# Side-chain changes in a minibinder against a Thermococcus DUF4258 protein

The target was a DUF4258 domain-containing protein from Thermococcus, or possibly one domain of it: MLMSKIILSEHAKLRLRERKIEIDEVHNVMEFPEMKFYDLKSGHFIAIGRRSVPNHWLILAYDDYGDVIEVITIIDTSKSLERGLLRKGRRLGGGFEYED

The starting design was an 81-residue minibinder: RRKYSVLPYVFRGADGKLYVILEEVDPSLSEEELERIYEERYEEARRLFERLWGMPALEPVDEEEFDEVREIALALLAERQ

This is the structural model for those sequences.
């Protein structure tokens, strides 16, 4: 099993420094994500895992070139979405979201 | 004050993890329009999930997990703006 090399874009490096995220956290989420997204608009894959900081998610948007993975952006989020949006208009298994 | 809207097609893979096909949609769409789009495109999203990750799709059963997916999707959109 080959492990892809992970590189960071200049934008991702800036985000890493700004949010004081250790590179080991990025490698961990890339190797052991709790969730994976595929964004239809951008065509990027997204790996998502928890940080050691409680109630924080680390979100990595990346391109997979086979032997190299380039992390395009890094997002650290702890924010709840506005209550009305999260608690209205949702069905189990359906996933309806809107901004109130 | 930002406006954004998503349709997250959430699948539980056979490996027990959650996978999402994320579609950003026009934030002006009504709830009824969003339901219609979701119903029209759900099977296409399921097929894409199965193609991308090579496993059968299941649905999440936990409301808390679904809420977390929505938070993450909206945070992702907020950062892209």
């Amino acid at each position: 099993m080959l492990m892809s090399k992970i590189i960071l874009s200049e934008h991702a490096k800036l985000r890493l420094r700004e949010r004081k995220i250790e590179i080991d956290e990025v490698h961990n989420v890339m190797e052991f994500p709790e969730m994976k997204f595929y964004d239809l608009k951008s065509g990027h894959f997204i790996a998502i895992g928890r940080r050691s900081v409680p109630n924080h998610w680390l979100i990595l948007a990346y391109d997979d070139y086979g032997d190299v993975i380039e992390v395009i952006t890094i997002i650290d989020t702890s924010k709840s979405l506005e209550r009305g949006l999260l608690r209205k208009g949702r069905r189990l298994g359906g996933g309806f979201e809107y901004e109130d | 004050r930002r406006k954004y809207s998503v349709l997250p097609y959430v699948f539980r893979g056979a490996d027990g993890k959650l996978y999402v096909i994320l579609e950003e949609v026009d934030p002006s769409l009504s709830e009824e329009e969003l339901e219609r789009i979701y119903e029209e495109r759900y099977e296409e999203a399921r097929r894409l999930f199965e193609r991308l990750w090579g496993m059968p799709a299941l649905e999440p059963v936990d409301e808390e997990e679904f809420d977390e997916v929505r938070e993450i999707a909206l945070a992702l959109l907020a950062e892209r703006q």

In the starting model, the binder's second strand paired with the target's strand around Lys36 and Tyr38. The binder's first helix covered target Tyr38 and Phe45, while its second helix lay across a hydrophobic surface that included target Phe37, Ile46, Ile48, Trp57 and Ile59.

All structures, and the effects of each sequence change, were inferred by computation rather than measured. Each step mutated the best design so far, called the parent, and was compared with it.

## The first helix and target Tyr38

When binder Trp53 to Leu and Glu63 to Asp were applied together, predicted binding weakened greatly. The tryptophan had packed against target Lys36, Phe37, Tyr38 and Phe45, whereas leucine only grazed Lys36. Asp63 loosened the contact with target Arg90, and the binder shifted position. Losing the broad indole ring was the likelier cause, although neither mutation was tested alone.

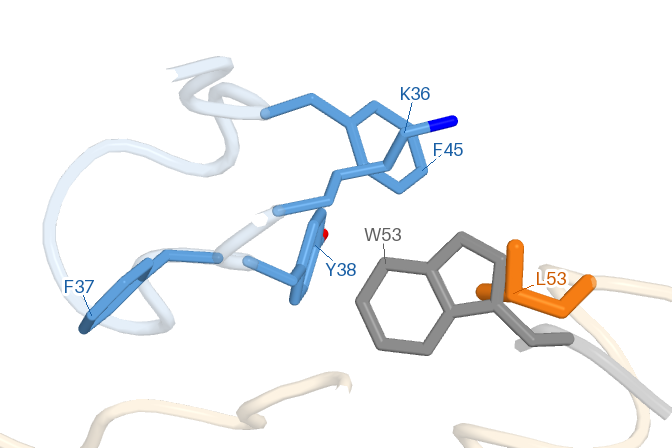
Binder Trp53 to Leu beside target Lys36, Phe37, Tyr38 and Phe45, with the old side chain gray, the new one orange and target residues blue. Only one of the repeated predictions is pictured each time, with dashes for its possible hydrogen bonds; the text follows the consensus of the predictions, so the two can differ.

With binder Leu48 to Asp, the predicted interface was about as good as the parent's. Packing on target Tyr38 gave way to a glancing contact with target Leu40, while binder Tyr4 reached target Tyr98. The leucine's contact therefore seemed dispensable, and the starting design remained the parent.

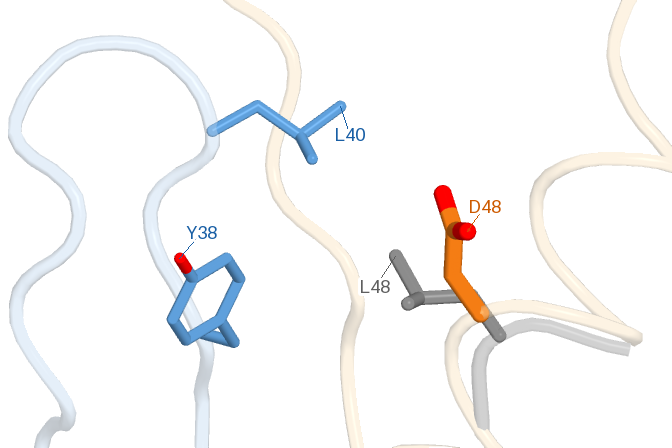
Binder Leu48 to Asp near target Tyr38 and Leu40.

## Along the binder's strands

The next change was binder Pro8 to Phe, and the predicted outcome was an improvement. Proline had made no stable contact, but phenylalanine rested on target Gly93 and Phe96. Glycine leaves backbone exposed for a flat ring to cover, and replacing proline also restores a backbone NH, so either feature may have helped. Phe8 was carried forward.

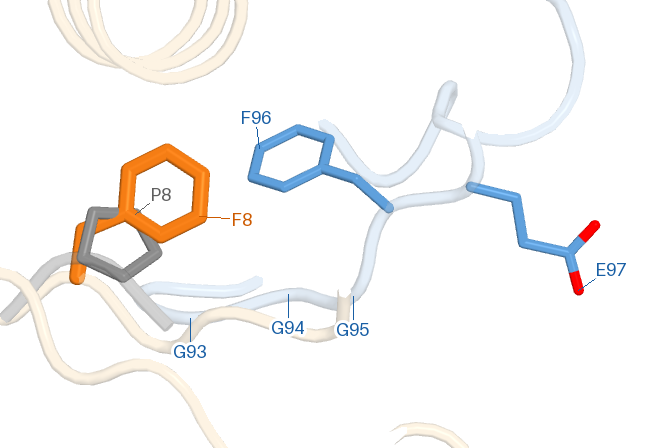
Binder Pro8 to Phe beside the target's stretch from Gly93 to Glu97.

For binder Ile21 to Ala, the computed verdict was strongly unfavorable. Alanine still touched target Leu40, but packing was lost between binder Glu24 and target Lys41, and between binder Leu74 and target Leu86. Isoleucine suits a strand and offers more hydrophobic surface, so it may have supported the binder's fold as well as the interface.

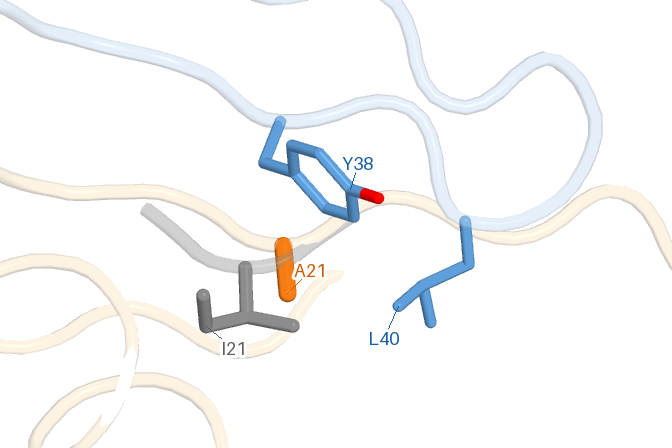
Binder Ile21 to Ala near target Tyr38 and Leu40.

When binder Glu23 to Asp was combined with Glu65 to His, predicted binding strengthened. Position 23 still packed on target Leu40, and position 65 had no lasting contact before or after. Elsewhere, binder Arg2, Val6 and Phe8 gained backbone hydrogen bonds with target Asp100, Phe96 and Gly94, respectively. This second strand pairing plausibly accounted for the gain, but the local contacts did not explain how it arose. Both mutations entered the parent.

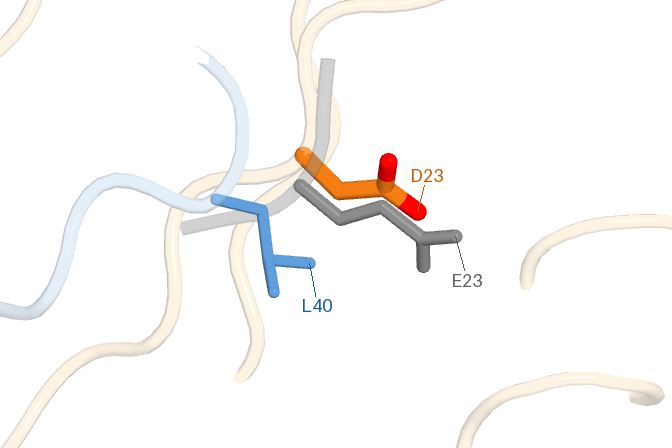
Binder Glu23 to Asp beside target Leu40.

The interface with binder Leu22 to Arg was predicted to be far worse than the parent's. Arginine kept the packing on target Phe37 and the backbone bonds to target Tyr38 and Leu40, and added a salt bridge with target Asp39. Binder Glu68, however, lost contact with target Arg50 and Trp57. A long, charged side chain may have fitted poorly beside this hydrophobic surface.

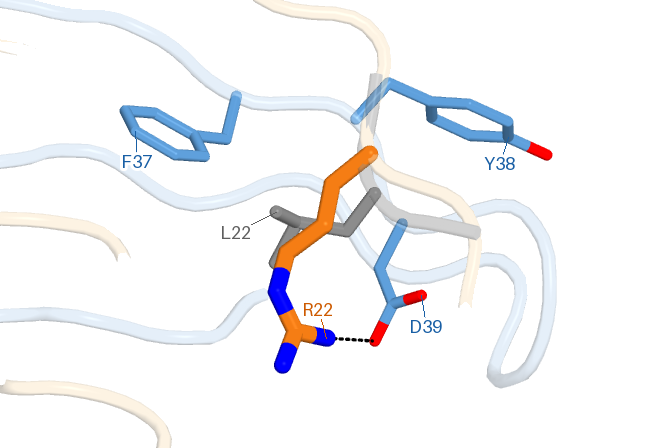
Binder Leu22 to Arg among target Phe37, Tyr38 and Asp39.

## The second helix and its surroundings

Binder Val69 was then changed to Leu, and predicted binding declined. Both residues packed on target Phe37, but the three recently gained backbone bonds disappeared. The extra bulk may have nudged the helix and disturbed the first strand's pairing.

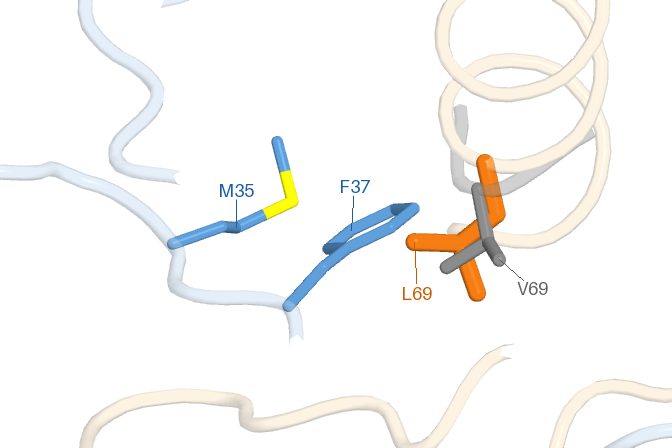
Binder Val69 to Leu near target Met35 and Phe37.

Taking binder Leu22 to Phe together with Glu63 to Leu, the modelled verdict was unfavorable. Phe22 kept its backbone bonds and spread across target Phe37, Tyr38 and Asp39, while Leu63 only brushed target Arg91. Binder Phe8, Glu24 and Phe66 each lost a packing contact. Crowding at position 22 would agree with the arginine result, though Leu63 could also have contributed.

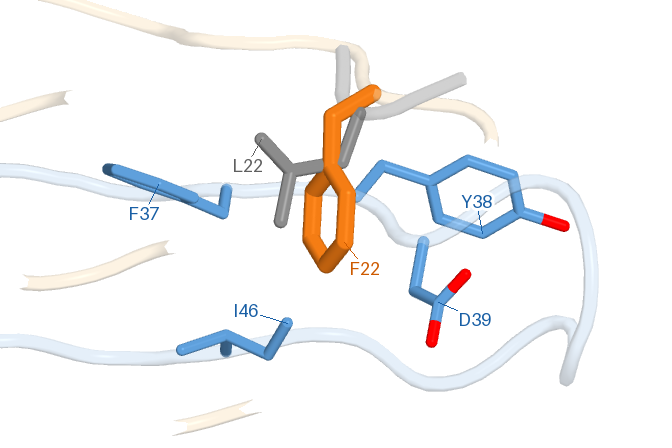
Binder Leu22 to Phe among target Phe37, Tyr38, Asp39 and Ile46.

When binder Ala78 to Arg was applied, the target was expected to be held more firmly. Alanine had made no persistent contact, whereas arginine formed a salt bridge with target Glu82 and packed on target Leu85. Its aliphatic stem and charged tip appeared to suit this mixed helical surface. Binder Glu31 and Asp67 also gained salt bridges with target Arg90 and Arg91, respectively. Arg78 was carried forward.

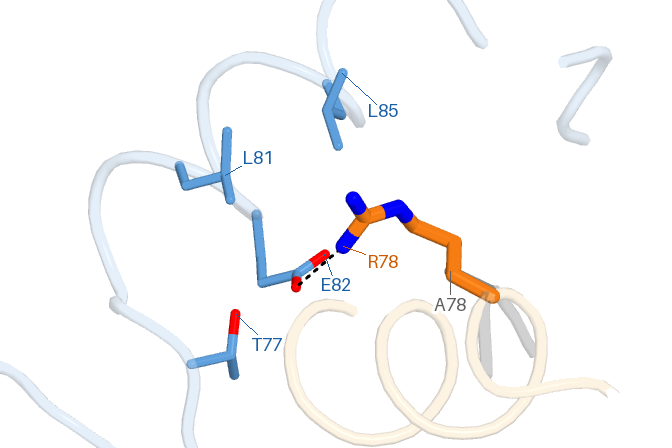
Binder Ala78 to Arg near target Leu81, Glu82 and Leu85.

Binder Ile72 to Asn gave an interface predicted to be worse than the parent's. Asparagine had the same target neighbors, Phe37, Ile48, Trp57 and Ile59, but burying an amide in such a hydrophobic pocket probably carried a desolvation cost. The salt bridge from binder Asp67 to target Arg91 was also lost.

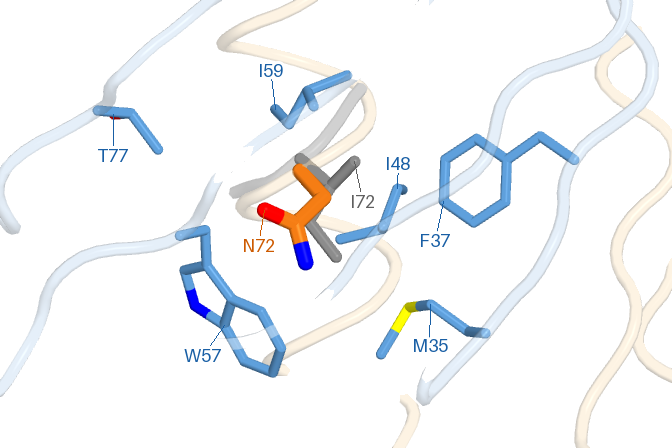
Binder Ile72 to Asn among target Phe37, Ile48, Trp57 and Ile59.

The following step changed binder Leu76 to Ile, with a decline in computed binding. Isoleucine retained target Ile46 and Ile59 and added Phe37, while binder Glu31 lost its salt bridge with target Arg90. The local contacts offered no clear explanation, but β-branched residues generally suit helices less well than leucine.

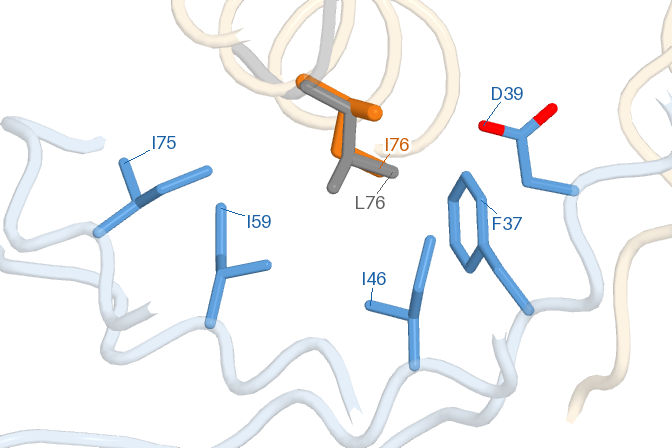
Binder Leu76 to Ile near target Phe37, Ile46 and Ile59.

For binder Phe8 to Glu paired with Leu76 to Val, the predicted verdict was unfavorable. Glu8 kept the backbone bond to target Gly94, but its packing moved from target Gly94 and Gly95 to Phe96. Val76, shorter and again β-branched, held target Ile46 but no longer reached Ile59. Either mutation could have been responsible.

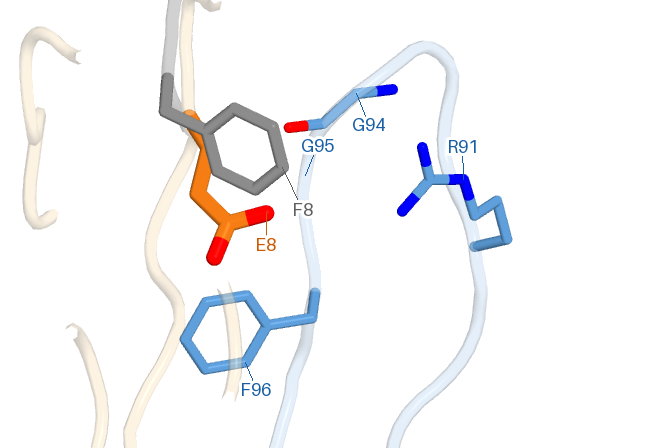
Binder Phe8 to Glu beside target Arg91, Gly94, Gly95 and Phe96.

## The N terminus and position 22

When binder Arg1 to Phe was introduced, modelled binding weakened. Both side chains lay against target Glu99 and Asp100, an acidic pair that presumably favored a positive neighbor over an aromatic ring. The salt bridges to target Arg90 and Arg91 disappeared as well.

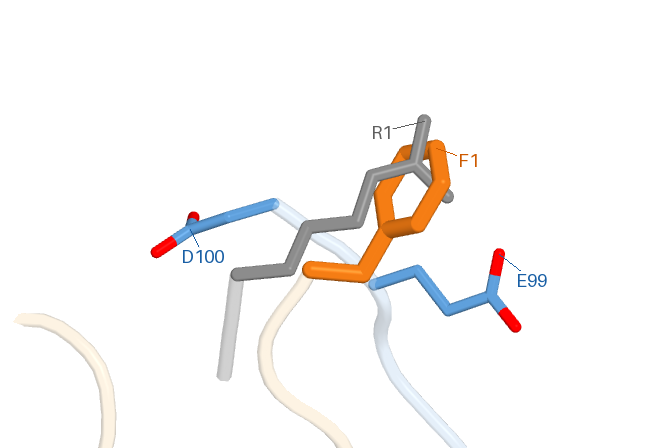
Binder Arg1 to Phe beside target Glu99 and Asp100.

Binder Leu22 to Arg, repeated in the parent carrying Arg78, was again predicted to be far worse. The salt bridge with target Asp39 returned, and binder Glu68 once more left target Trp57. The agreement between two backgrounds suggested that this charge pair could not compensate for replacing leucine.

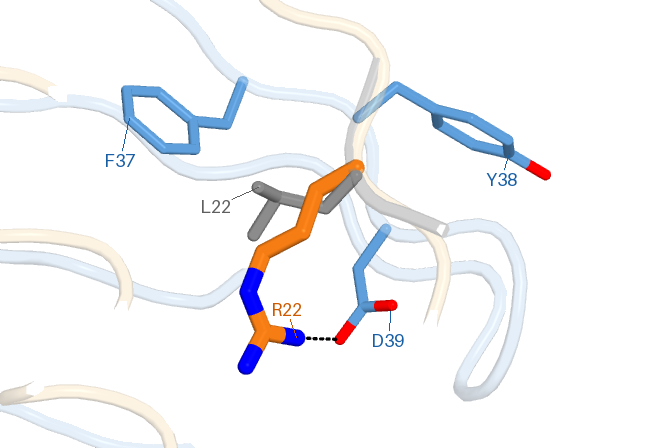
Binder Leu22 to Arg beside target Phe37, Tyr38 and Asp39.

Binder Lys3 was changed to Trp, and the predicted outcome was a decline. Lysine had packed on target Glu99, and tryptophan extended this to target Leu85 and Glu97. Binder Phe8, however, lost its backbone bond to target Gly94. The mutation removed a positive charge near acidic residues, and the large ring may also have strained the strand pairing.

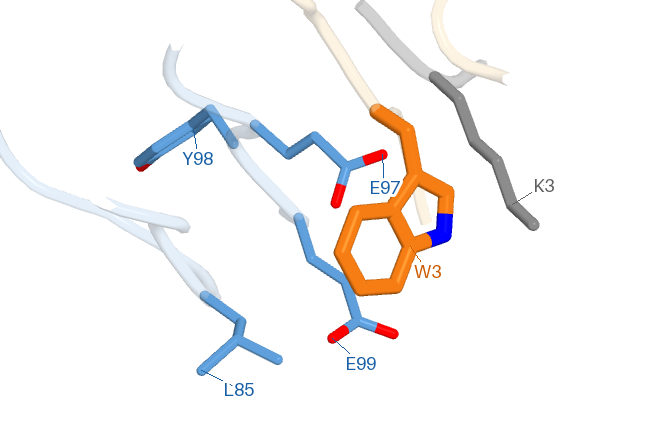
Binder Lys3 to Trp near target Leu85, Glu97, Tyr98 and Glu99.

Considering binder Arg2 to Asn with Lys3 to Leu, the computed verdict was unfavorable. Asn2 stayed hydrogen-bonded to target Asp100 and removed a like-charge approach to target Lys41, while Leu3 still packed on target Glu99. Losing two positive charges beside the acidic tail may have outweighed that relief, though the two effects were not separated.

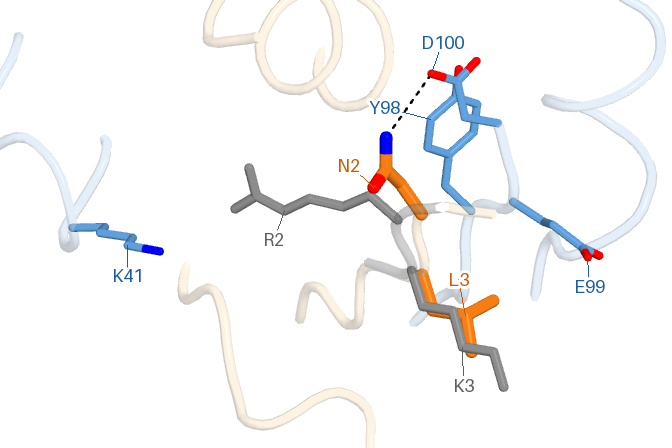
Binder Arg2 to Asn and Lys3 to Leu near target Lys41, Tyr98, Glu99 and Asp100.

## The resulting interface

The best design carried Pro8 to Phe, Glu23 to Asp, Glu65 to His and Ala78 to Arg. Its interface was confidently modelled, and it was predicted to bind far better than the starting design.

Its sequence was: RRKYSVLFYVFRGADGKLYVILDEVDPSLSEEELERIYEERYEEARRLFERLWGMPALEPVDEEHFDEVREIALALLRERQ

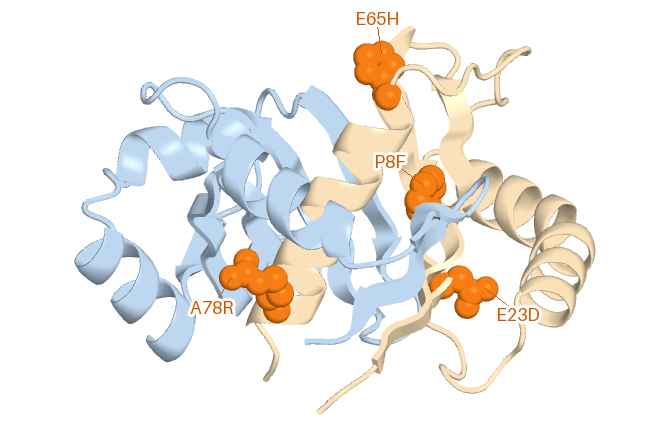
The final complex, with the target pale blue, the binder pale orange and the side chains that differ from the start as orange spheres.

The predictions favored a binder that paired with two target segments, Lys36 to Leu40 and Gly94 to Asp100, and laid a helix over the hydrophobic surface beside target Phe37. That central interface preferred closely fitting aliphatic residues at binder Ile21, Leu22, Val69, Ile72 and Leu76. A broad aromatic at binder position 53 probably mattered too, whereas position 48 tolerated aspartate.

Toward the edges, the models favored phenylalanine at binder position 8 against the target's glycine loop, arginine at 78 against target Glu82 and Leu85, and a basic N terminus beside the target's acidic tail. They argued against shrinking binder position 21, placing arginine at 22, enlarging 69, burying an amide at 72 or introducing β-branching at 76. An added local contact was generally not enough when the fit elsewhere suffered.